A series of minibinder variants against a Caulobacterales Tat pathway signal protein

The starting design is an 81-residue minibinder that lays a strand and a helix against a Tat pathway signal protein from Caulobacterales. All structures and binding changes here are computed predictions, not lab measurements.

Target sequence: MRRRDLLAVLALASIAPARALAEDKNKKKKSGGENYIPIDPITGTTNKGGGRRGVLSVDCGLQIDDPKLREYAEQSMPRLRAAYVQSMQTYAAGLAPGAEPNIDFIVQALQRQTDLVLKRPGAKLLMGAVVVN

Starting design: EHLYFYSGGYSPEIRRKLIRLKDLALSYRSDFSYSEYAEIYRIIFRDLMLKILNGKNTNEGLKELKDEKAREIYKKFFKEN

Here is the predicted structure of the unmutated complex.
């Protein structure tokens, strides 16, 4: 009887490490680890009038809850950034001298570029601040 | 120079924190150019998002800020959040 109780205790101890690994896998799936990807500011050249030029600078990042999409976004960051720069340069070049930027339009435009580059929705663009010189 | 803050599209909890960051930073407005102010806001915003969304308590932004008043804004904001 006591030998069998000792064997049962040993078997339980050997199972615990496997459960910890499975729980770690579930933690990775459930946890919010690295959901946010910061992005360096995106700039574009504006027209101040009279041949003078200014700068539009946009601060943003991505929230991506799906780990596979997050990994793809990190791998795609050069393409994402190129699309953002082109989009903001197009917007900045068309901004009339002295006009206020349309922040909601910028958010939507960068979100569209995000979805296009990643070929699916699920990466949410989070905007911080916008500077116009 | 013009500086624009965006808090649309955030949960009510995150929006409250961003409004508080804006108000705190604006109380120092005369101490910085708009470009310097935007950089301070960017650094704090980044560390806030990393804390909220990634669960990471980071002070990397404090190390990046060299100006004494900029560091004061950072410390005040995270002291209460």
């Amino acid at each position: 009887m006591r030998r069998r109780d000792l064997l049962a205790v040993l078997a339980l101890a050997s199972i615990a490490p496997a459960r910890a690994l499975a729980e770690d896998k579930n933690k990775k799936k459930k946890s919010g680890g690295e959901n946010y990807i910061p992005i360096d500011p995106i700039t574009g050249t504006t027209n101040k009038g009279g041949g003078r030029r200014g700068v539009l600078s946009v601060d943003c990042g991505l929230q991506i809850d799906d780990p596979k999409l997050r990994e793809y976004a990190e791998q795609s960051m050069p393409r994402l950034r190129a699309a953002y720069v082109q989009s903001m340069q197009t917007y900045a070049a068309g901004l009339a001298p002295g006009a206020e930027p349309n922040i909601d339009f910028i958010v939507q435009a960068l979100q569209r570029q995000t979805d296009l580059v990643l070929k699916r929705p699920g990466a949410k663009l989070l905007m911080g601040a916008v500077v116009v010189n | 120079e013009h500086l624009y803050f965006y808090s649309g599209g955030y949960s009510p909890e995150i929006r409250r924190k961003l409004i508080r960051l804006k108000d705190l930073a604006l109380s120092y407005r005369s101490d910085f150019s708009y470009s310097e102010y935007a950089e301070i806001y960017r650094i704090i915003f980044r560390d806030l998002m990393l804390k909220i969304l990634n669960g990471k308590n980071t002070n990397e932004g404090l190390k990046e800020l060299k100006d004494e008043k900029a560091r004061e804004i950072y410390k005040k904001f995270f002291k209460e959040n």

The binder's first strand pairs with a target strand, with His2, Tyr4 and Tyr6 making backbone hydrogen bonds to target Val132, Val130 and Gly128. Its second helix runs across the target's strands, from Tyr41 on target Gly128 and Ala129 to Met49, Leu50 and Leu53 around target Tyr36. Just beyond the helix, binder Lys56 forms a salt bridge with target Glu34. Each trial is made from, and compared with, the best design so far, called the parent sequence.

Trial 1 is Ser7→Phe, at a binder loop position with no steady target contact. Predicted binding is improved, and the mutation is carried forward. Phe7 finds no steady partner either, and binder Tyr6 loses its backbone hydrogen bond to target Gly128, so the contacts do not explain the gain.

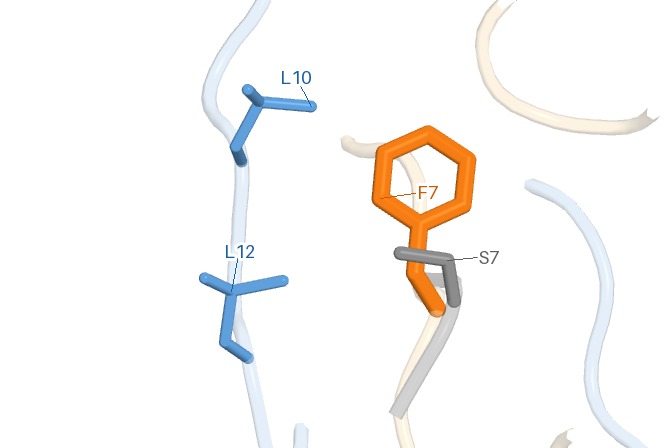
Ser7→Phe, with the old side chain in gray, the new one in orange, and target Leu10 and Leu12 in blue. Each close-up shows one of several predicted models, with close polar atoms joined by dashes; the discussion ignores those that don't recur across predictions.

Trial 2 makes Met49→Leu in the second helix, where methionine rests on target Tyr36. Predicted binding is essentially unchanged, and the parent sequence stays. Leucine covers the same ring, suggesting that either hydrophobic side chain serves.

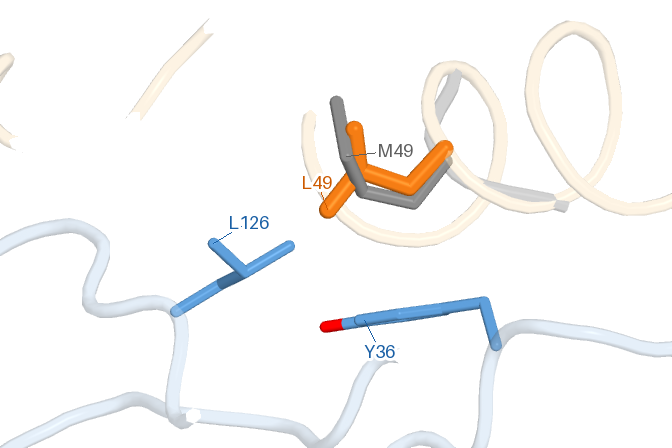
Met49→Leu with target Tyr36 and Leu126.

Trial 3 combines Tyr6→Met + Ser11→Trp + Arg42→Asn. Tyr6 lies against target Ile103, Val107 and Met127, loop residue Ser11 has no steady partner, and Arg42 in the second helix meets target Pro41 and Asp59. The variant is predicted to bind far worse and is dropped. Met6 and Asn42 keep those neighbors, Met6 restores the backbone bond to target Gly128, and Trp11 grazes target Gln63. However, the binder shifts and its Leu50 leaves target Tyr36. No single mutation can be blamed.

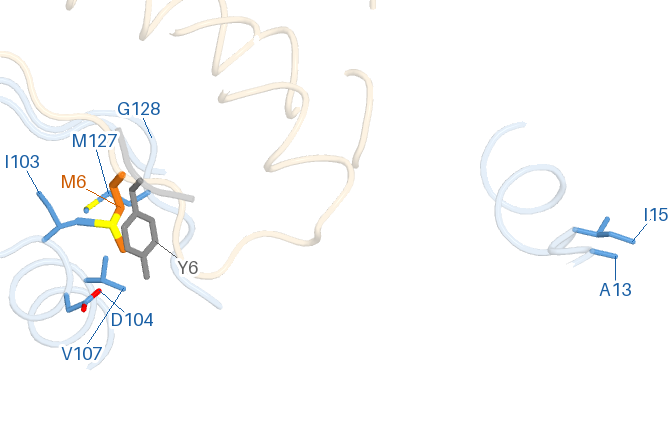
Tyr6→Met with target residues including Ile103, Val107, Met127 and Gly128.

Trial 4, Ser30→Glu, changes a loop residue that makes no lasting contact with the target. Predicted affinity is about the same, so serine stays. Glutamate is also unengaged, which probably explains why the added charge matters little.

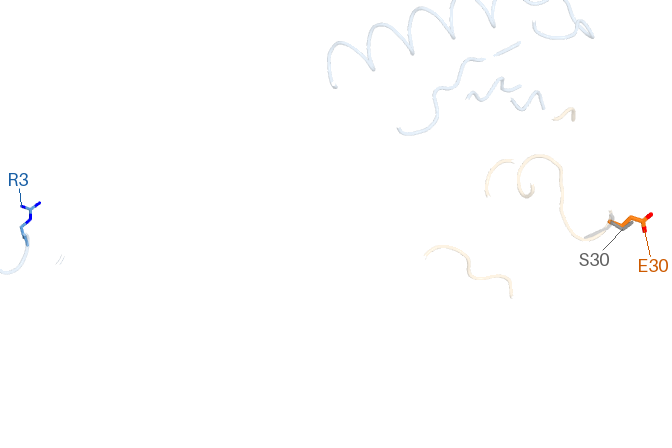
Ser30→Glu with target Arg3.

Trial 5 is Tyr6→Met + Ser11→Phe + Tyr37→Trp. Tyr6 covers the target's hydrophobic patch of Ile103, Val107 and Met127, while Ser11 and second-helix Tyr37 have no steady contacts. Predicted binding is much weaker, and the parent sequence stands. Met6 again reaches the patch and bonds to target Gly128, while Phe11 and Trp37 stay unengaged. Trials 3 and 5 share both the loss of the Tyr6 ring and a bulky residue at 11, so either could be responsible.

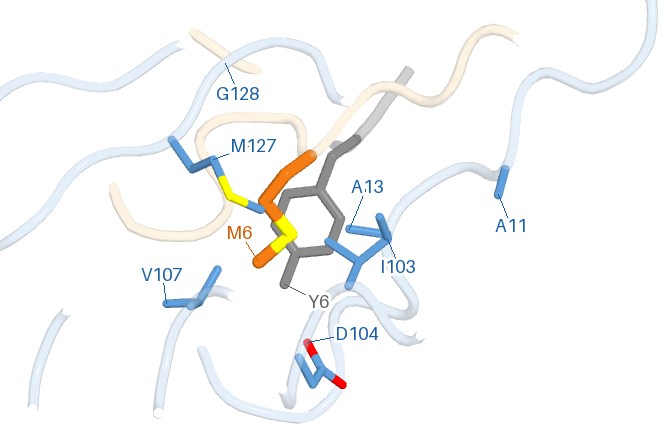
Tyr6→Met with target residues including Ile103, Asp104, Val107 and Met127.

Trial 6 makes Ala38→Trp in the second helix, where alanine only brushes target Val131. The mutation is expected to enhance affinity and joins the parent sequence. Trp38 spreads over target Pro41, Ser57, Val58, Asp59, Ala129, Val130 and Val131, and hydrogen-bonds to the Ala129 backbone. The pose adjusts, and binder Tyr6 regains its bond to target Gly128. The large ring likely buries strand surface that a methyl group cannot reach.

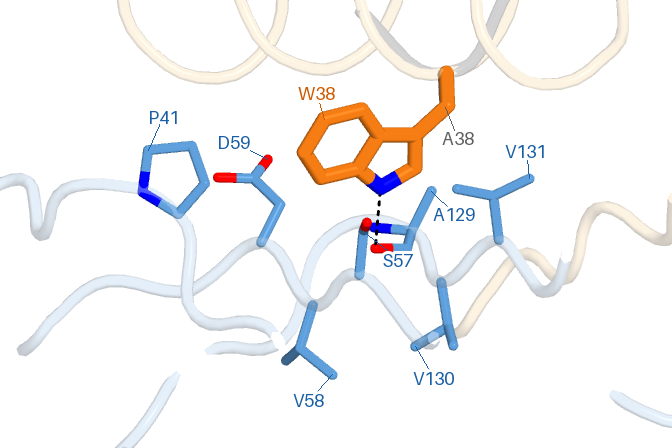
Ala38→Trp with target Pro41, Ser57 to Asp59, and Ala129 to Val131.

Trial 7 is Lys56→His, at a loop residue that by now only skims target Glu34. Predicted binding is sharply reduced, so lysine stays. His56 holds no steady contact, and the binder moves. Its Tyr34 gains target Val131, but its Ser35 loses a hydrogen bond to target Asn133, and Trp38 loses both target Val130 and the bond to Ala129. The cost may lie in this distant rearrangement, since the local contact seems too slight to explain it.

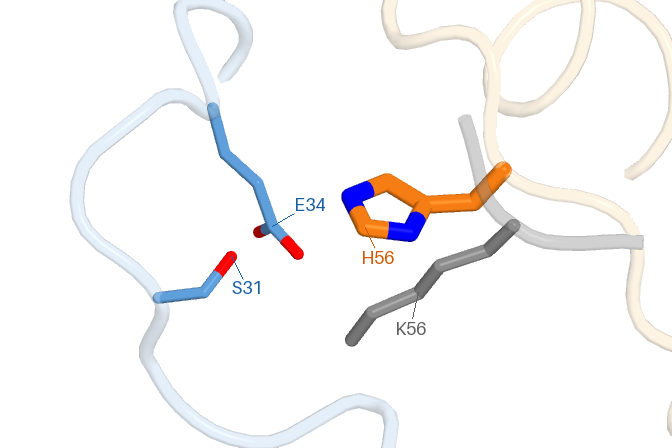
Lys56→His with target Ser31 and Glu34.

Trial 8, Tyr41→Lys, replaces the second-helix ring lying over target Gly128 and Ala129. The variant scores far below the parent sequence and is set aside. Lys41 forms a salt bridge with target Asp59 and keeps Ala129 but not Gly128, while binder Tyr6 loses a hydrogen bond to target Asp104. Glycine and alanine leave a flat surface that probably suits a ring, and the new charge pair apparently cannot compensate.

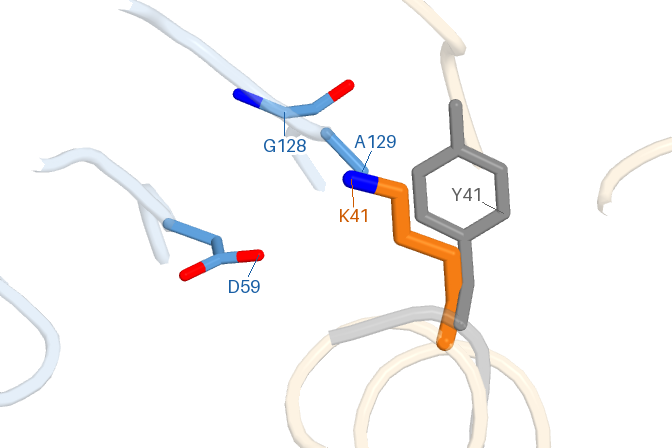
Tyr41→Lys with target Asp59, Gly128 and Ala129.

Trial 9 joins Arg42→Leu + Phe45→Tyr + Lys56→Ile. Arg42 touches target Pro41 and Asp59, Phe45 on the same helix covers target Gly128, and Lys56 grazes target Glu34. The set is expected to reduce affinity greatly and is not kept. Leu42 retains only Asp59, Tyr45 stays on Gly128, and Ile56 has no steady partner. As the pose shifts, binder Trp38, Tyr41 and Arg46 lose target Asp59, Gly128 and Pro38, respectively. The helix seems less well seated, though the mutations' effects cannot be separated.

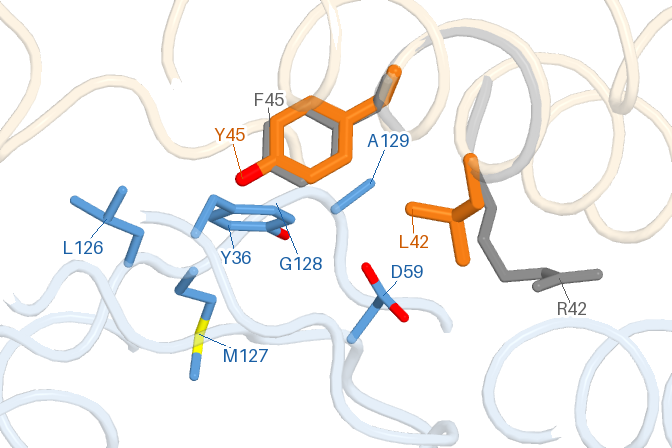
Arg42→Leu + Phe45→Tyr with target Tyr36, Asp59 and Leu126 to Ala129.

Trial 10 is Trp38→Lys, at the ring spanning target Pro41 and the strands around Val58 and Val130. Predicted binding is weaker, and tryptophan remains. Lys38 touches only target Val131. In the altered pose, binder Leu3, Tyr4 and Tyr34 gain contacts, but Tyr6 and Ser35 lose hydrogen bonds and Tyr41 leaves target Gly128. A slender, charged chain is likely a poor substitute for a broad aromatic face.

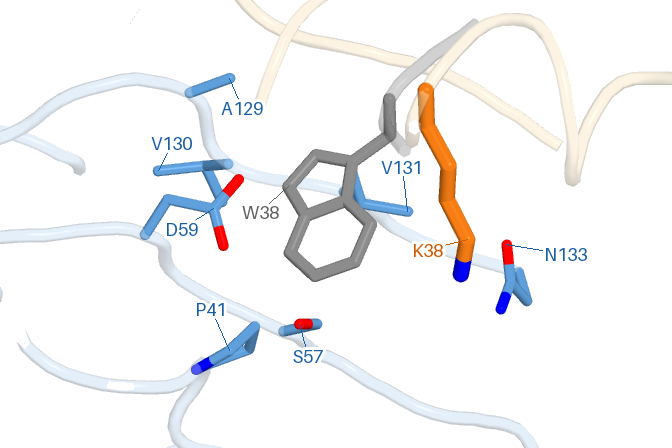
Trp38→Lys with target residues including Pro41, Ser57, Asp59 and Val131.

Trial 11 makes Asn54→Gly at the end of the second helix. Asparagine touches target Gly33, Glu34 and Tyr36 and hydrogen-bonds to the backbone of Asn35 and Tyr36. Predicted binding holds level, and the parent sequence is retained. Gly54 bonds through its own backbone to that of target Gly33 and Glu34, which may offset the missing side chain.

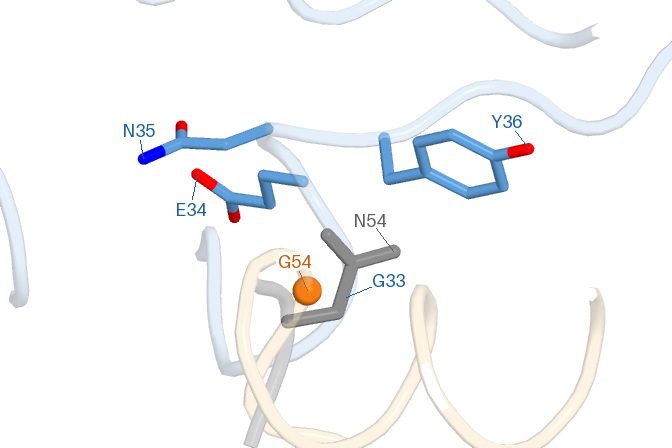
Asn54→Gly with target Gly33 to Tyr36.

Trial 12, Leu3→Ile, alters a first-strand residue resting on target Val131. This variant is predicted to bind worse and is dropped. Ile3 keeps Val131 and adds target Ala129, so the contacts leave the decline unexplained.

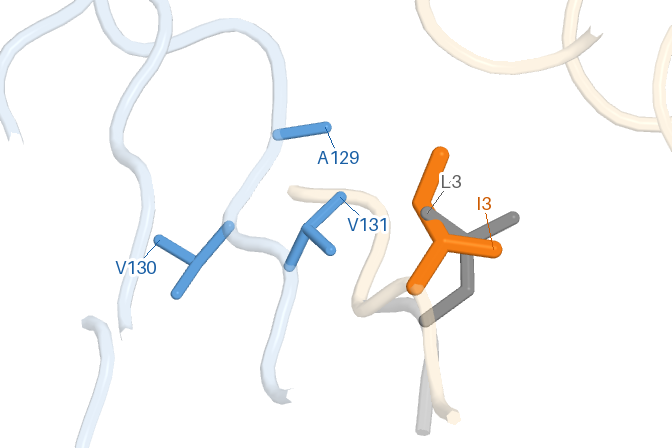
Leu3→Ile with target Ala129, Val130 and Val131.

Trial 13 is Ser11→Thr, at a loop position lacking a steady partner. It scores about level with the parent sequence, which stays. Thr11 does not engage the target either, so the extra methyl group probably has little to act on.

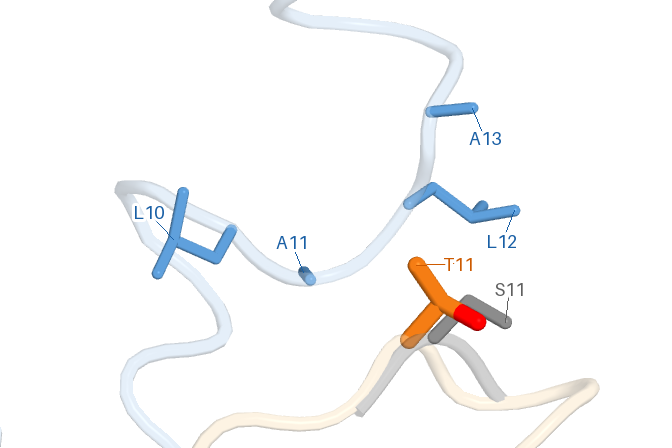
Ser11→Thr with target Leu10 to Ala13.

Trial 14 combines Tyr4→Ile + Arg15→Pro + Leu53→Arg. Tyr4 pairs with target Val130 and touches Glu100, Pro101 and Ile103. Arg15, in the first helix, has no steady contact, and Leu53 meets target Tyr36 and Gln63. Predicted binding is far weaker, and the set is discarded. The binder cannot be placed reliably, so no new contacts can be read. Proline may disrupt the helix, and the other mutations may spoil packing, but none is tested alone.

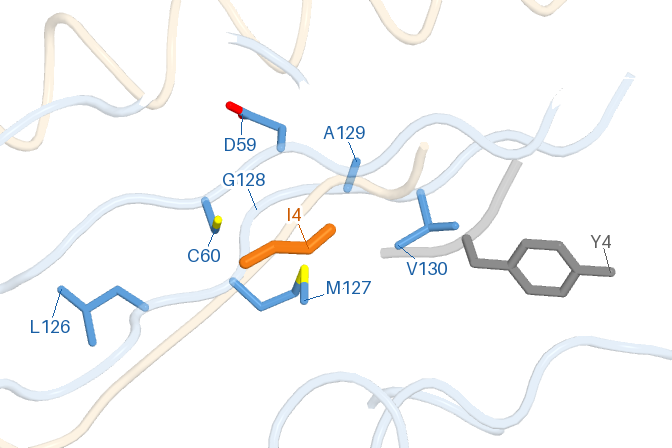
Tyr4→Ile, overlaid on the parent's pose, with target Asp59, Cys60 and Leu126 to Val130.

Trial 15, Asn54→Ala, removes the amide that bonds to the backbone of target Asn35 and Tyr36. Predicted affinity falls steeply, and asparagine stays. Ala54 touches only target Glu34. The binder shifts, its Ser35 loses the bond to target Asn133, and Trp38 slips off target Pro41 and Ser57. Unlike glycine, alanine makes no replacement hydrogen bonds, suggesting that a tie to this stretch of target backbone is what matters.

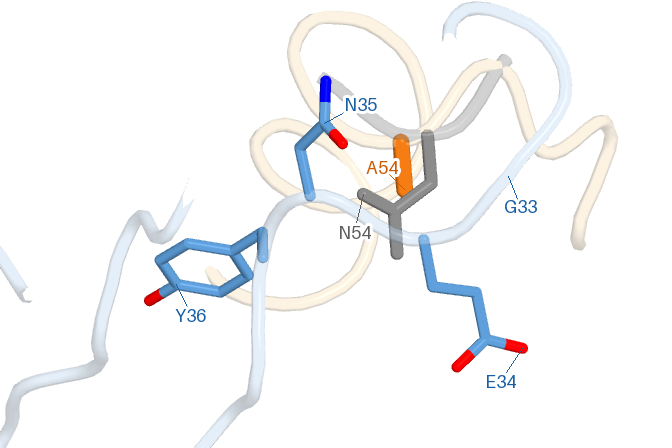
Asn54→Ala with target Gly33, Glu34, Asn35 and Tyr36.

Trial 16 is Trp38→Phe + Phe45→Arg + Met49→Leu, all in the second helix. Trp38 spans the target surface from Pro41 across to Val131, Phe45 covers target Gly128, and Met49 rests on target Tyr36. The variant is predicted to bind better and becomes the parent sequence. Phe38 keeps tryptophan's packing without its hydrogen bond, Leu49 stays on Tyr36, and binder Tyr6 loses its bond to target Asp104. Arg45 still covers Gly128, adding a salt bridge to target Asp59 and hydrogen bonds to target Tyr36 and the Leu126 backbone. These polar links are a plausible source of the gain, and Leu49 was neutral earlier, but neither Arg45 nor Phe38 is tested alone.

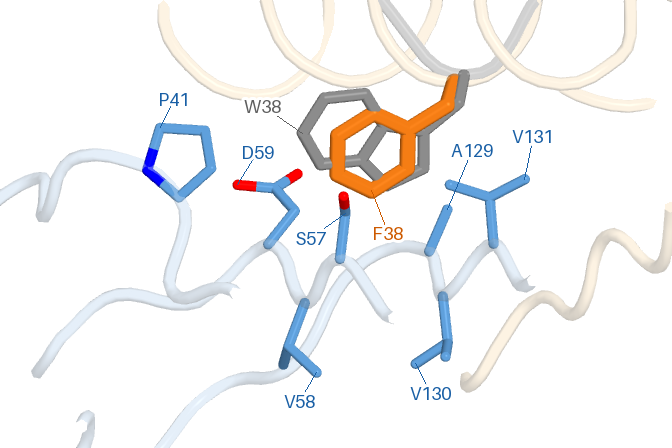
Trp38→Phe with target Pro41, Ser57 to Asp59, and Ala129 to Val131.

The best design overall is that of trial 16, which differs from the start by Ser7→Phe + Ala38→Phe + Phe45→Arg + Met49→Leu. It is predicted to bind far better than the starting design, and its interface is modelled with confidence.

Final design: EHLYFYFGGYSPEIRRKLIRLKDLALSYRSDFSYSEYFEIYRIIRRDLLLKILNGKNTNEGLKELKDEKAREIYKKFFKEN

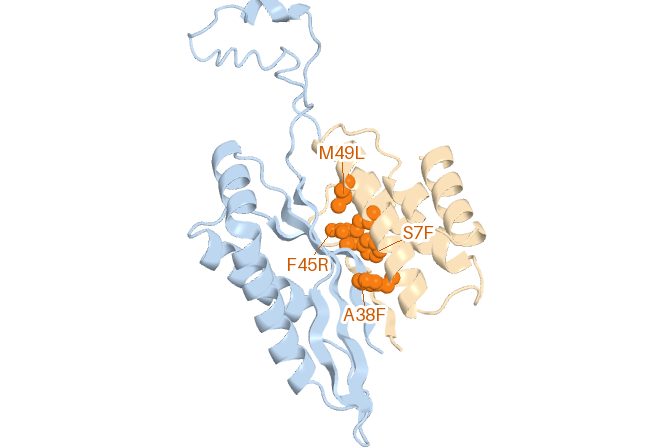
The final complex, with the target in pale blue, the binder in pale orange, and side chains that differ from the start as orange spheres.

Against this target, the predictions favor a binder strand paired with target Gly128 to Val132, carrying leucine rather than isoleucine at 3 and tyrosines at 4 and 6 against the patch around target Ile103. Phenylalanine at 7 is also favored, for no evident reason. Along the second helix, they favor a broad aromatic ring at 38, tyrosine at 41 over target Gly128 and Ala129, and hydrophobic residues at 49 and 53 beside target Tyr36. Position 54 fares best when it hydrogen-bonds to the target backbone, as asparagine and glycine do. Arginines at 42 and 45 suit the area around target Asp59, although their support, like that for 4, 6 and 53, comes only from combined mutations. The predictions disfavor lysine at 38 or 41, alanine at 54 and the tested replacements of Lys56, while threonine at 11 and glutamate at 30 make little difference.